# Binding a helical face of a FeoA-like protein

The surface covered by the binder centred on a short target helix and the loops and strands beside it. Leucine, proline and valine side chains lay there among polar and charged ones. The target was a ferrous iron transporter FeoA-like domain-containing protein from Gammaproteobacteria, and the binder was an 80-residue minibinder with two helices.

Target sequence: MLIIIIIIIVMTQLPHHTHHRLSEGQAGETYQITALNGDLPCKLHLVNLGFHTDSFIKLILKRHQQWVVSVDGSRFAIGQDIAQQIEVKSAI

Starting binder sequence: GLKEAEAILERLESKGQALLDGYLASMDGIKAFAEANPNKAALAKRLKRAVHSASVQATTPLVPQIIYYEERVKELRAQQ

Computed backbone of the complex, before any changes:
Amino acid sequence: MLIIIIIIIVMTQLPHHTHHRLSEGQAGETYQITALNGDLPCKLHLVNLGFHTDSFIKLILKRHQQWVVSVDGSRFAIGQDIAQQIEVKSAI
Amino acid sequence: GLKEAEAILERLESKGQALLDGYLASMDGIKAFAEANPNKAALAKRLKRAVHSASVQATTPLVPQIIYYEERVKELRAQQ
Repeated sequence: MLIIIIIIIVMTQLPHHTHHRLSEGQAGETYQITALNGDLPCKLHLVNLGFHTDSFIKLILKRHQQWVVSVDGSRFAIGQDIAQQIEVKSAI
Repeated sequence: GLKEAEAILERLESKGQALLDGYLASMDGIKAFAEANPNKAALAKRLKRAVHSASVQATTPLVPQIIYYEERVKELRAQQ
């Protein structure tokens, strides 16, 4: 009983090791945004497009230096510099 | 000069940060409302659109100004 409680507390306090940059994502997968790492103008622009913490982002296509994504029903083509600044986790 | 550009940039960044913080707080509030009132999902969606529209309106003129003064400060510092 006590060991199970300790395990639960430890698991809820450990950082999730499954988050990564959107640039490293797999086409066809949906992710949940965990952080935006860009400077203030980049963050404001991304938030205005619907890219904010806890929003879901579907990576539709990766082609060379272009990531085609879907956020809130809208599609965007973003470059590597932007895709690297969006931290995500699997939307399991 | 440099001091003037830095002061303008600081004011613009403070305004931008306040807008970002306010937008995120508003979205968190609407999320909590929707979770507490699942029968009012359409209202929550309308509230999200209104908050988003206000944010776009407020930040659209602001972002280019921040970018301009970031570059201006960078240029002026390189001249010293």

All structures and effects on binding were computed rather than measured. Each mutant was built from, and compared with, the best binder so far, called the reference.

## 1. E70Y

The E70Y mutant was predicted to bind the target less avidly than the starting reference. The mutation exchanged a negatively charged glutamate on binder helix 2 for a large, neutral aromatic residue. Neither binder could be placed reliably on the target, so no particular contact could account for the decline. The starting design remained the reference.

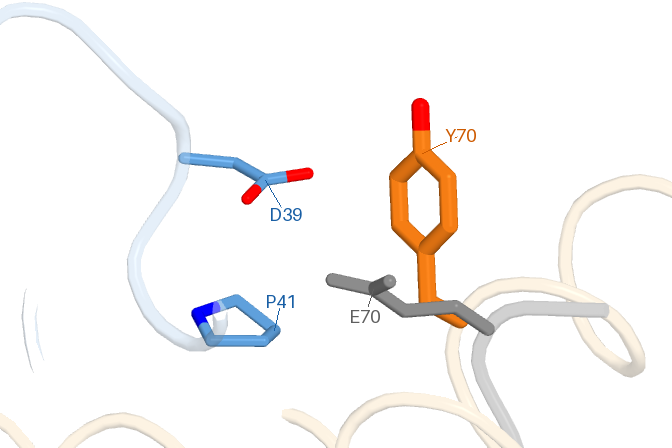
Binder mutation E70Y, with the old side chain in gray, the new one in orange, and target D39 and P41 in blue. These views use one predicted model apiece and draw its polar contacts as dashes; only those that persist from model to model count as bonds in the text.

## 2. K31S

Under K31S, computed affinity for the target held steady. Serine removed both the reach and the positive charge of a lysine on binder helix 1. With the binding geometry uncertain before and after, this said little about what the lysine might touch, and K31 stayed.

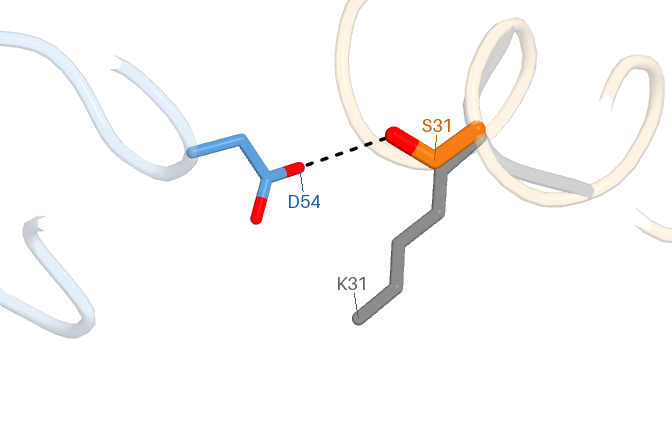
K31S beside target D54, with the old binder superimposed on the new pose.

## 3. I66Q

I66Q appeared detrimental to predicted binding. It put a polar amide in place of a branched hydrocarbon on binder helix 2. A loss of hydrophobic surface was one possible cause, but neither model was dependable enough to show it. Isoleucine was retained.

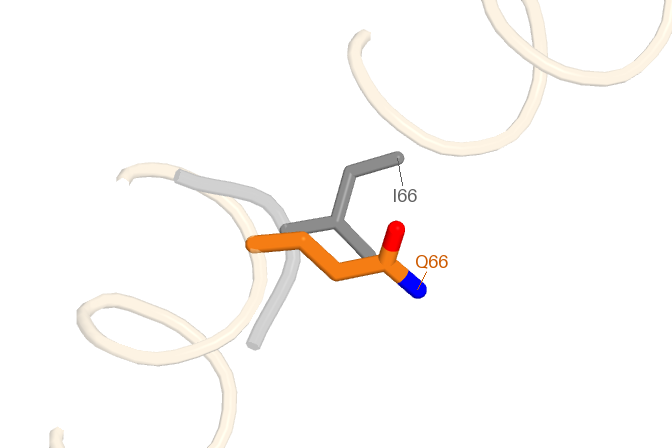
I66Q with the old binder laid onto the new pose and no target residue near enough to draw.

## 4. L20Y

In silico, the L20Y mutant's affinity was on par with that of the reference. Tyrosine brought a ring and a hydroxyl to this position on binder helix 1 while preserving much of leucine's nonpolar character. The binder's placement remained unresolved, and the mutation was not kept.

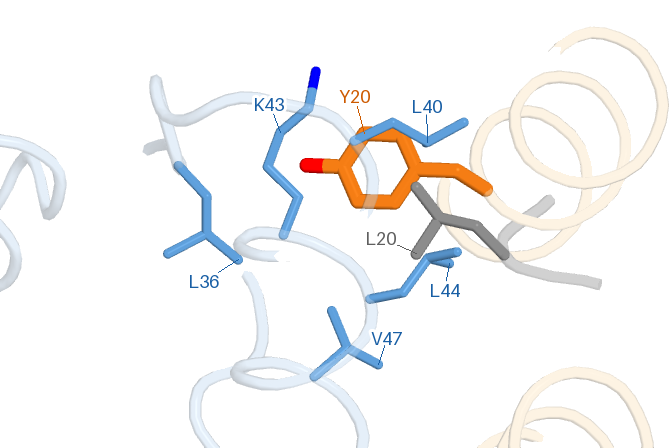
L20Y with target L36, L40, K43, L44 and V47.

## 5. T59Y

The T59Y form of the binder was expected to grip the target less tightly. Both residues carry a hydroxyl, but threonine holds it near the backbone, whereas tyrosine holds it at the far end of a bulky ring. That bulk may have suited this part of binder helix 2 poorly, although there were no trustworthy contacts to check. T59 was kept.

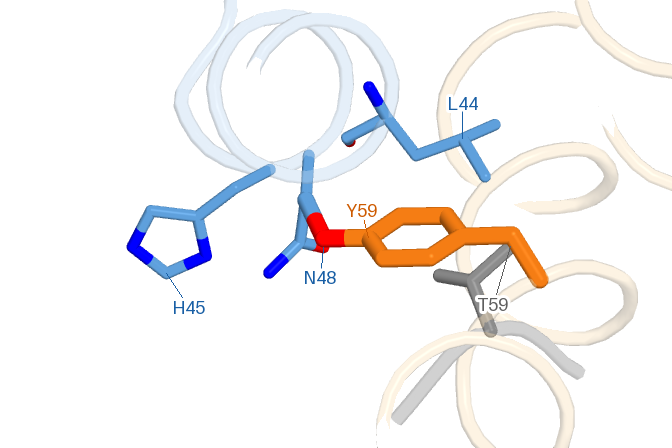
T59Y with target L44, H45 and N48.

## 6. L20Q

The L20Q mutant was predicted to bind less avidly than the reference and was set aside. Again, neither complex had a well-defined arrangement. Since this helix 1 position had accepted tyrosine but fared worse with glutamine, a reasonable inference was that it needed a substantially nonpolar side chain.

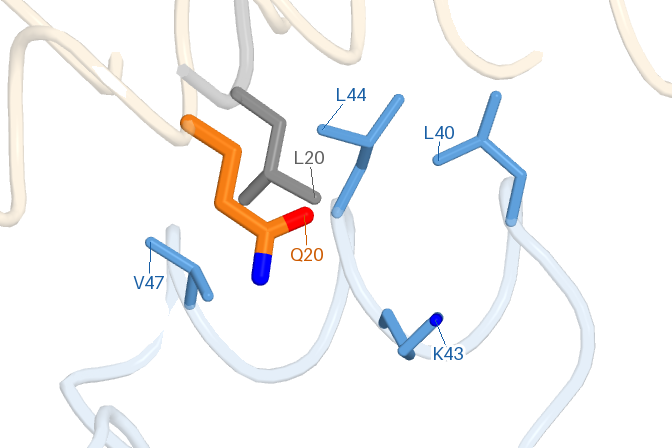
L20Q with target L40, K43, L44 and V47.

## 7. V63I

Under V63I, modelled affinity for the target went up. The valine form had no reliable placement, but the mutant settled into a defined one, with I63 of binder helix 2 resting against target L44.

Isoleucine keeps valine's branching and adds a single carbon. The extra reach probably improved the fit against the target leucine, showing how a small change in hydrophobic volume can matter. This mutant became the reference.

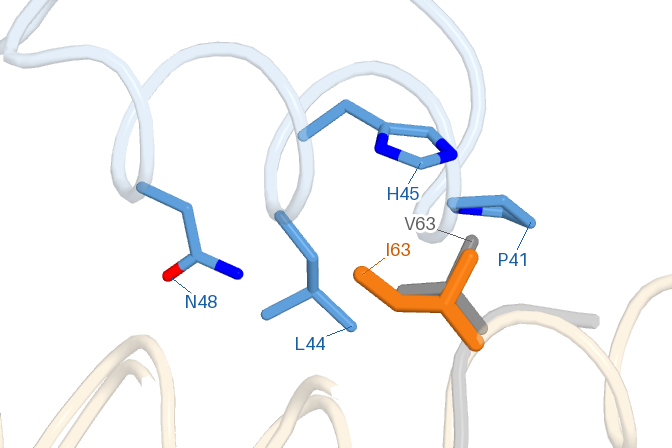
V63I with target P41, L44, H45 and N48.

## 8. E70K

E70K appeared beneficial to computed binding. In the reference, E70 on binder helix 2 lay close to target D39, bringing two negative charges together. Lysine instead formed a salt bridge with D39 and packed against both that residue and target P41.

Turning repulsion into attraction, with some added packing, was the likely benefit in this background. Merely removing the charge had not helped in E70Y, although that mutation was made in the poorly placed starting binder. E70K was carried forward alongside V63I.

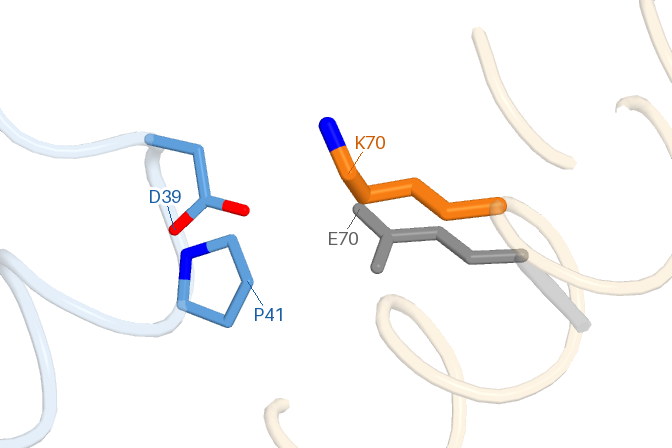
E70K beside target D39 and P41.

## 9. E13Q

In silico, the affinity of the E13Q mutant roughly matched that of the reference. Glutamate and glutamine at this helix 1 position both lay against target L40. The two have nearly the same shape, so the contact seemed to rely on their shared carbon chain more than on charge. E13 remained.

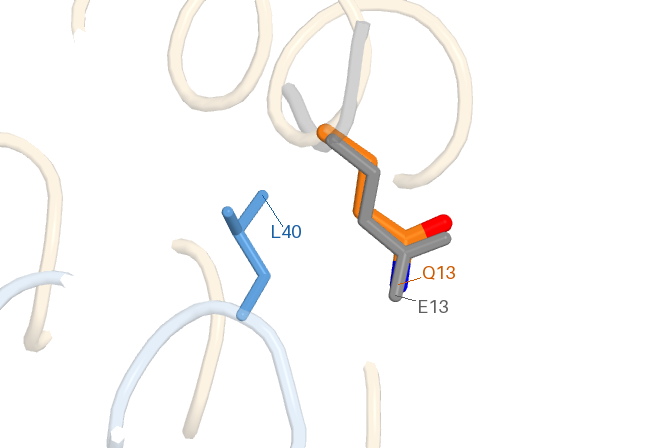
E13Q beside target L40.

## 10. Q17I and H52L

The binder carrying Q17I and H52L was predicted to hold the target less tightly. On binder helix 1, Q17 had only grazed target L40, whereas isoleucine packed against it. On helix 2, binder H52 had packed against target N48 and hydrogen-bonded to its backbone. Leucine kept the packing but could not make that bond, while binder S55 gained a hydrogen bond to target N48.

Losing the histidine's backbone bond may have outweighed these gains, but neither mutation was tested alone. Both were dropped.

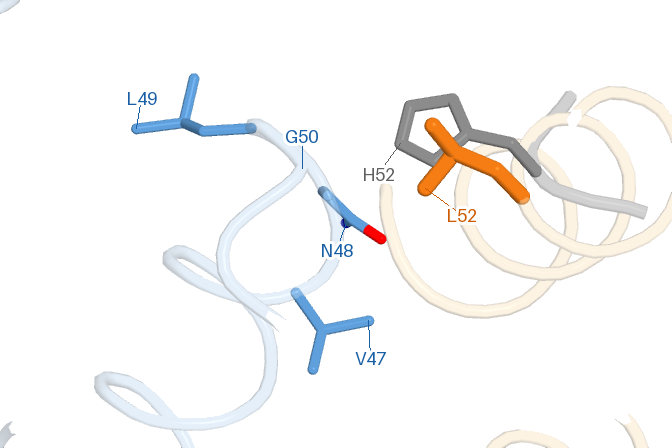
Binder mutation H52L with target V47, N48, L49 and G50.

## 11. Y23F and L24Y

The mutant combining Y23F and L24Y was expected to bind far more avidly than the reference. These positions were neighbours on binder helix 1. Phenylalanine at 23 packed against target V47 and H52, as tyrosine had. At 24, leucine had only brushed target H52 and T53, whereas tyrosine lay against both and hydrogen-bonded to the T53 backbone. Elsewhere, binder H52 gained a hydrogen bond to the backbone of target V47.

The adjacent rings plausibly gave this target loop a broad packing surface with a directional anchor. The gain could not be divided between the two mutations from this comparison, and both entered the reference.

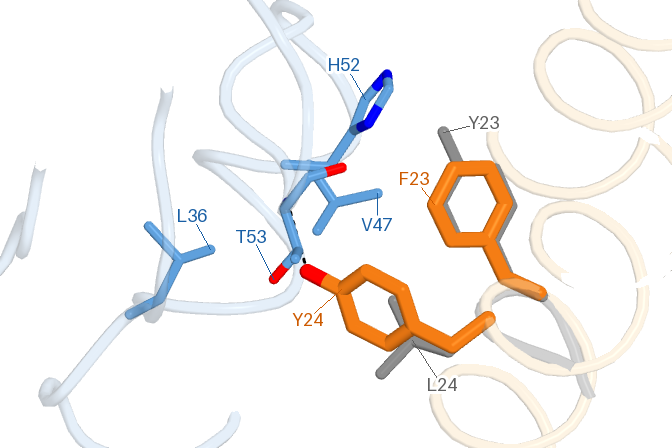
Y23F and L24Y with target L36, V47, H52 and T53, the old binder superimposed on the new pose.

## 12. K70E

Under K70E, predicted affinity stayed about level. In the current reference, binder K70 touched target P41 but no longer made the salt bridge to target D39. Restoring glutamate gave up that packing and again put like charges close together.

The contacts alone did not explain why this carried no clear cost. Perhaps the interface depended less on position 70 once positions 23 and 24 had changed, since a mutation's value can vary with its background. K70 was retained.

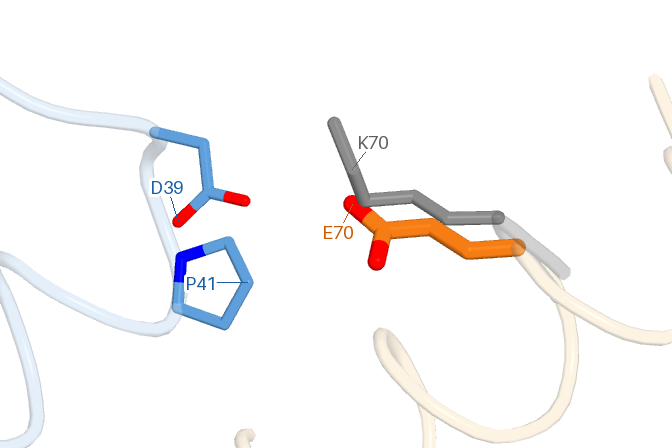
K70E beside target D39 and P41.

## 13. F23D

F23D appeared severely detrimental to modelled binding. Binder F23 had covered target V47 and H52. Aspartate still touched V47 and made a hydrogen bond to target H52, against which binder M27 now also packed. However, binder Y24 lost its packing against target H52 and its bond to the target T53 backbone, and binder H52 lost its bond to the target V47 backbone.

The ring therefore seemed to support contacts beyond its own. A short carboxylate offers little nonpolar surface and is costly to withdraw from water, which the new hydrogen bond probably could not repay. F23 stayed.

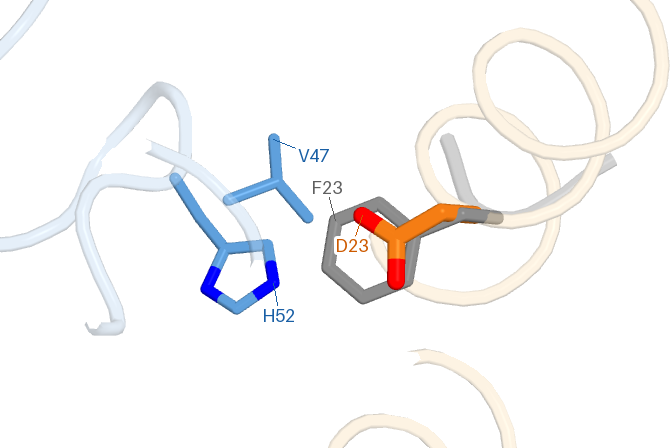
F23D with target V47 and H52.

## 14. Q17S

In silico, the Q17S mutant's affinity was comparable to that of the reference. Both side chains on binder helix 1 made only glancing contact with target L40, consistent with a peripheral role. Binder H52 also lost its hydrogen bond to the target N48 backbone without an evident penalty, a reason for caution in blaming that bond alone for mutant 10. The reference was unchanged.

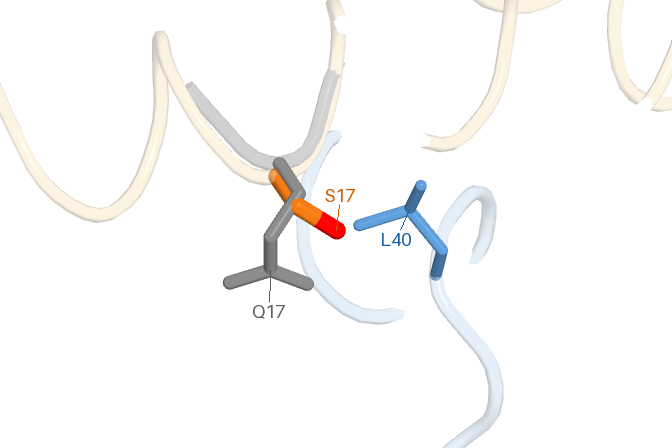
Q17S beside target L40.

## 15. I66L

The I66L form was predicted to grip the target about as tightly as the reference. Isoleucine on binder helix 2 contacted target P41, and leucine reached target L40 as well, with no evident benefit. Together with the earlier decline under I66Q, this suggested that nonpolar character mattered more here than exact branching. I66 was kept.

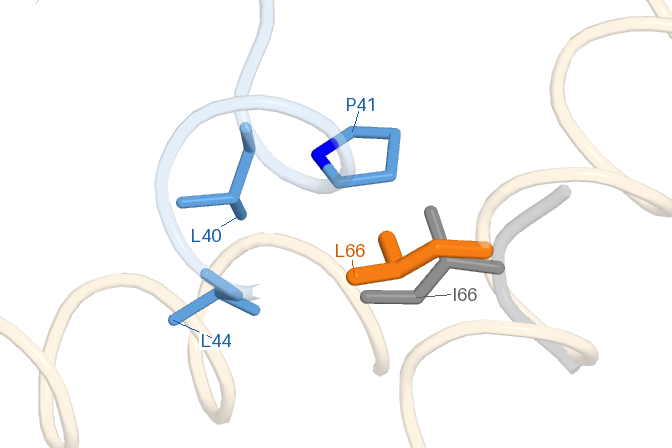
I66L with target L40, P41 and L44.

## 16. G1S

The G1S mutant was expected to bind much as the reference did. The position lay in a loop at the binder's amino terminus, where neither glycine nor serine made a persistent contact with the target. The added hydroxyl presumably had nothing to engage, and the mutation was not adopted.

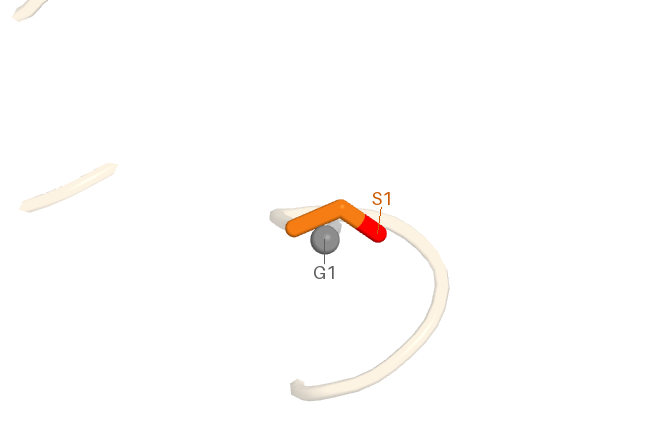
G1S, with no target residue close enough to be shown.

## 17. Y24F

Under Y24F, computed affinity went down. Phenylalanine preserved the packing against target H52 and T53 but lacked the hydroxyl that had bonded to the T53 backbone.

Because only that group was removed, the comparison pointed to the hydrogen bond as a contributor in its own right. Position 23 had managed well without a hydroxyl, so neighbouring aromatic positions could have different needs. Y24 remained in the reference.

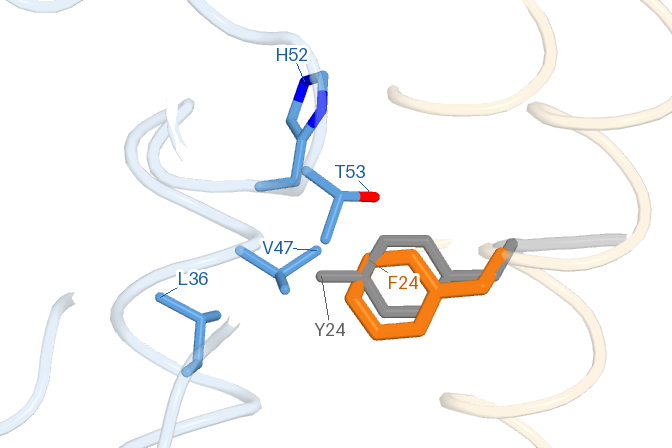
Y24F with target L36, V47, H52 and T53.

## 18. I67V

I67V appeared inconsequential for predicted binding. Both residues packed against target P41 from binder helix 2, so the shorter side chain apparently sufficed. The same one-carbon difference had mattered at position 63, which faced another part of the target helix. I67 was retained.

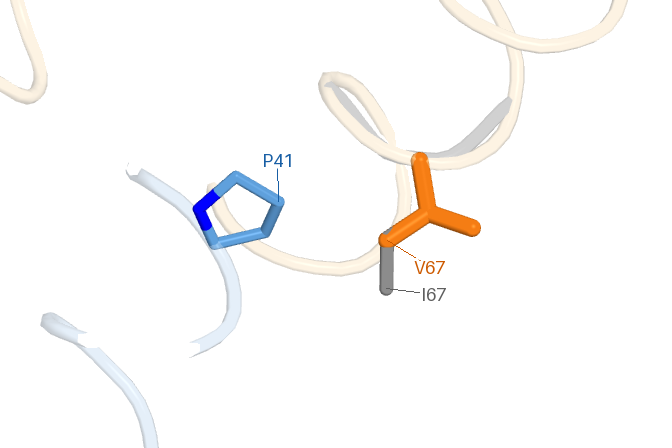
I67V beside target P41.

## The final design and what the target favored

The best design was mutant 11, carrying Y23F, L24Y, V63I and E70K. It was predicted to bind far better than the starting binder, and its interface was modelled with confidence.

Final binder sequence: GLKEAEAILERLESKGQALLDGFYASMDGIKAFAEANPNKAALAKRLKRAVHSASVQATTPLIPQIIYYKERVKELRAQQ

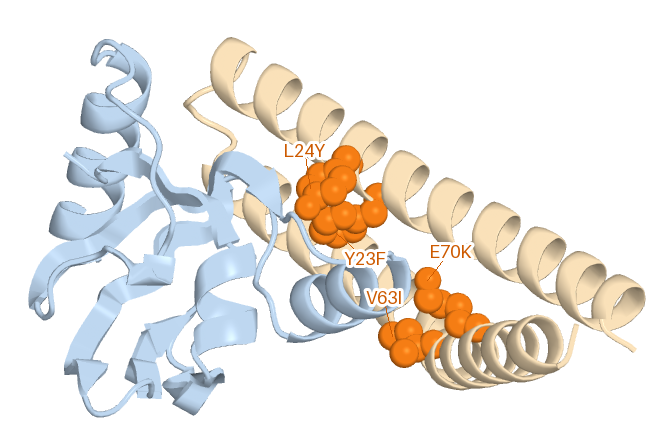
The whole final complex, with the target in pale blue, the binder in pale orange, and side chains that differ from the start as orange spheres.

The predictions favored nonpolar cover along the target helix. Binder I63 lay against target L44 and H45, binder L20 against target K43 and L44, and binder I66 and I67 against target P41. Isoleucine was preferred to valine at 63, while 66 and 67 accepted similar aliphatic residues. Around target V47, H52 and T53, the preferred pair was a nonpolar ring at binder position 23 and a tyrosine at 24 whose hydroxyl could reach the backbone.

Polar contacts completed the modelled interface. Binder H52 bonded to the backbone of target V47 and N48, and binder T59 bonded to N48, against which binder V56 packed. Lysines at binder positions 31 and 70 complemented the regions around target D54 and D39, although the K31 salt bridge was never tested in a well-placed binder and the benefit of K70 depended on the background. Binder positions 1, 13 and 17 tolerated the single mutations tried.

Above all, the predictions argued against aspartate at 23. They also disfavored removing the Y24 hydroxyl and combining Q17I with H52L. On the less certain evidence of the starting binder, they discouraged glutamine at 20 or 66 and tyrosine at 59 or 70.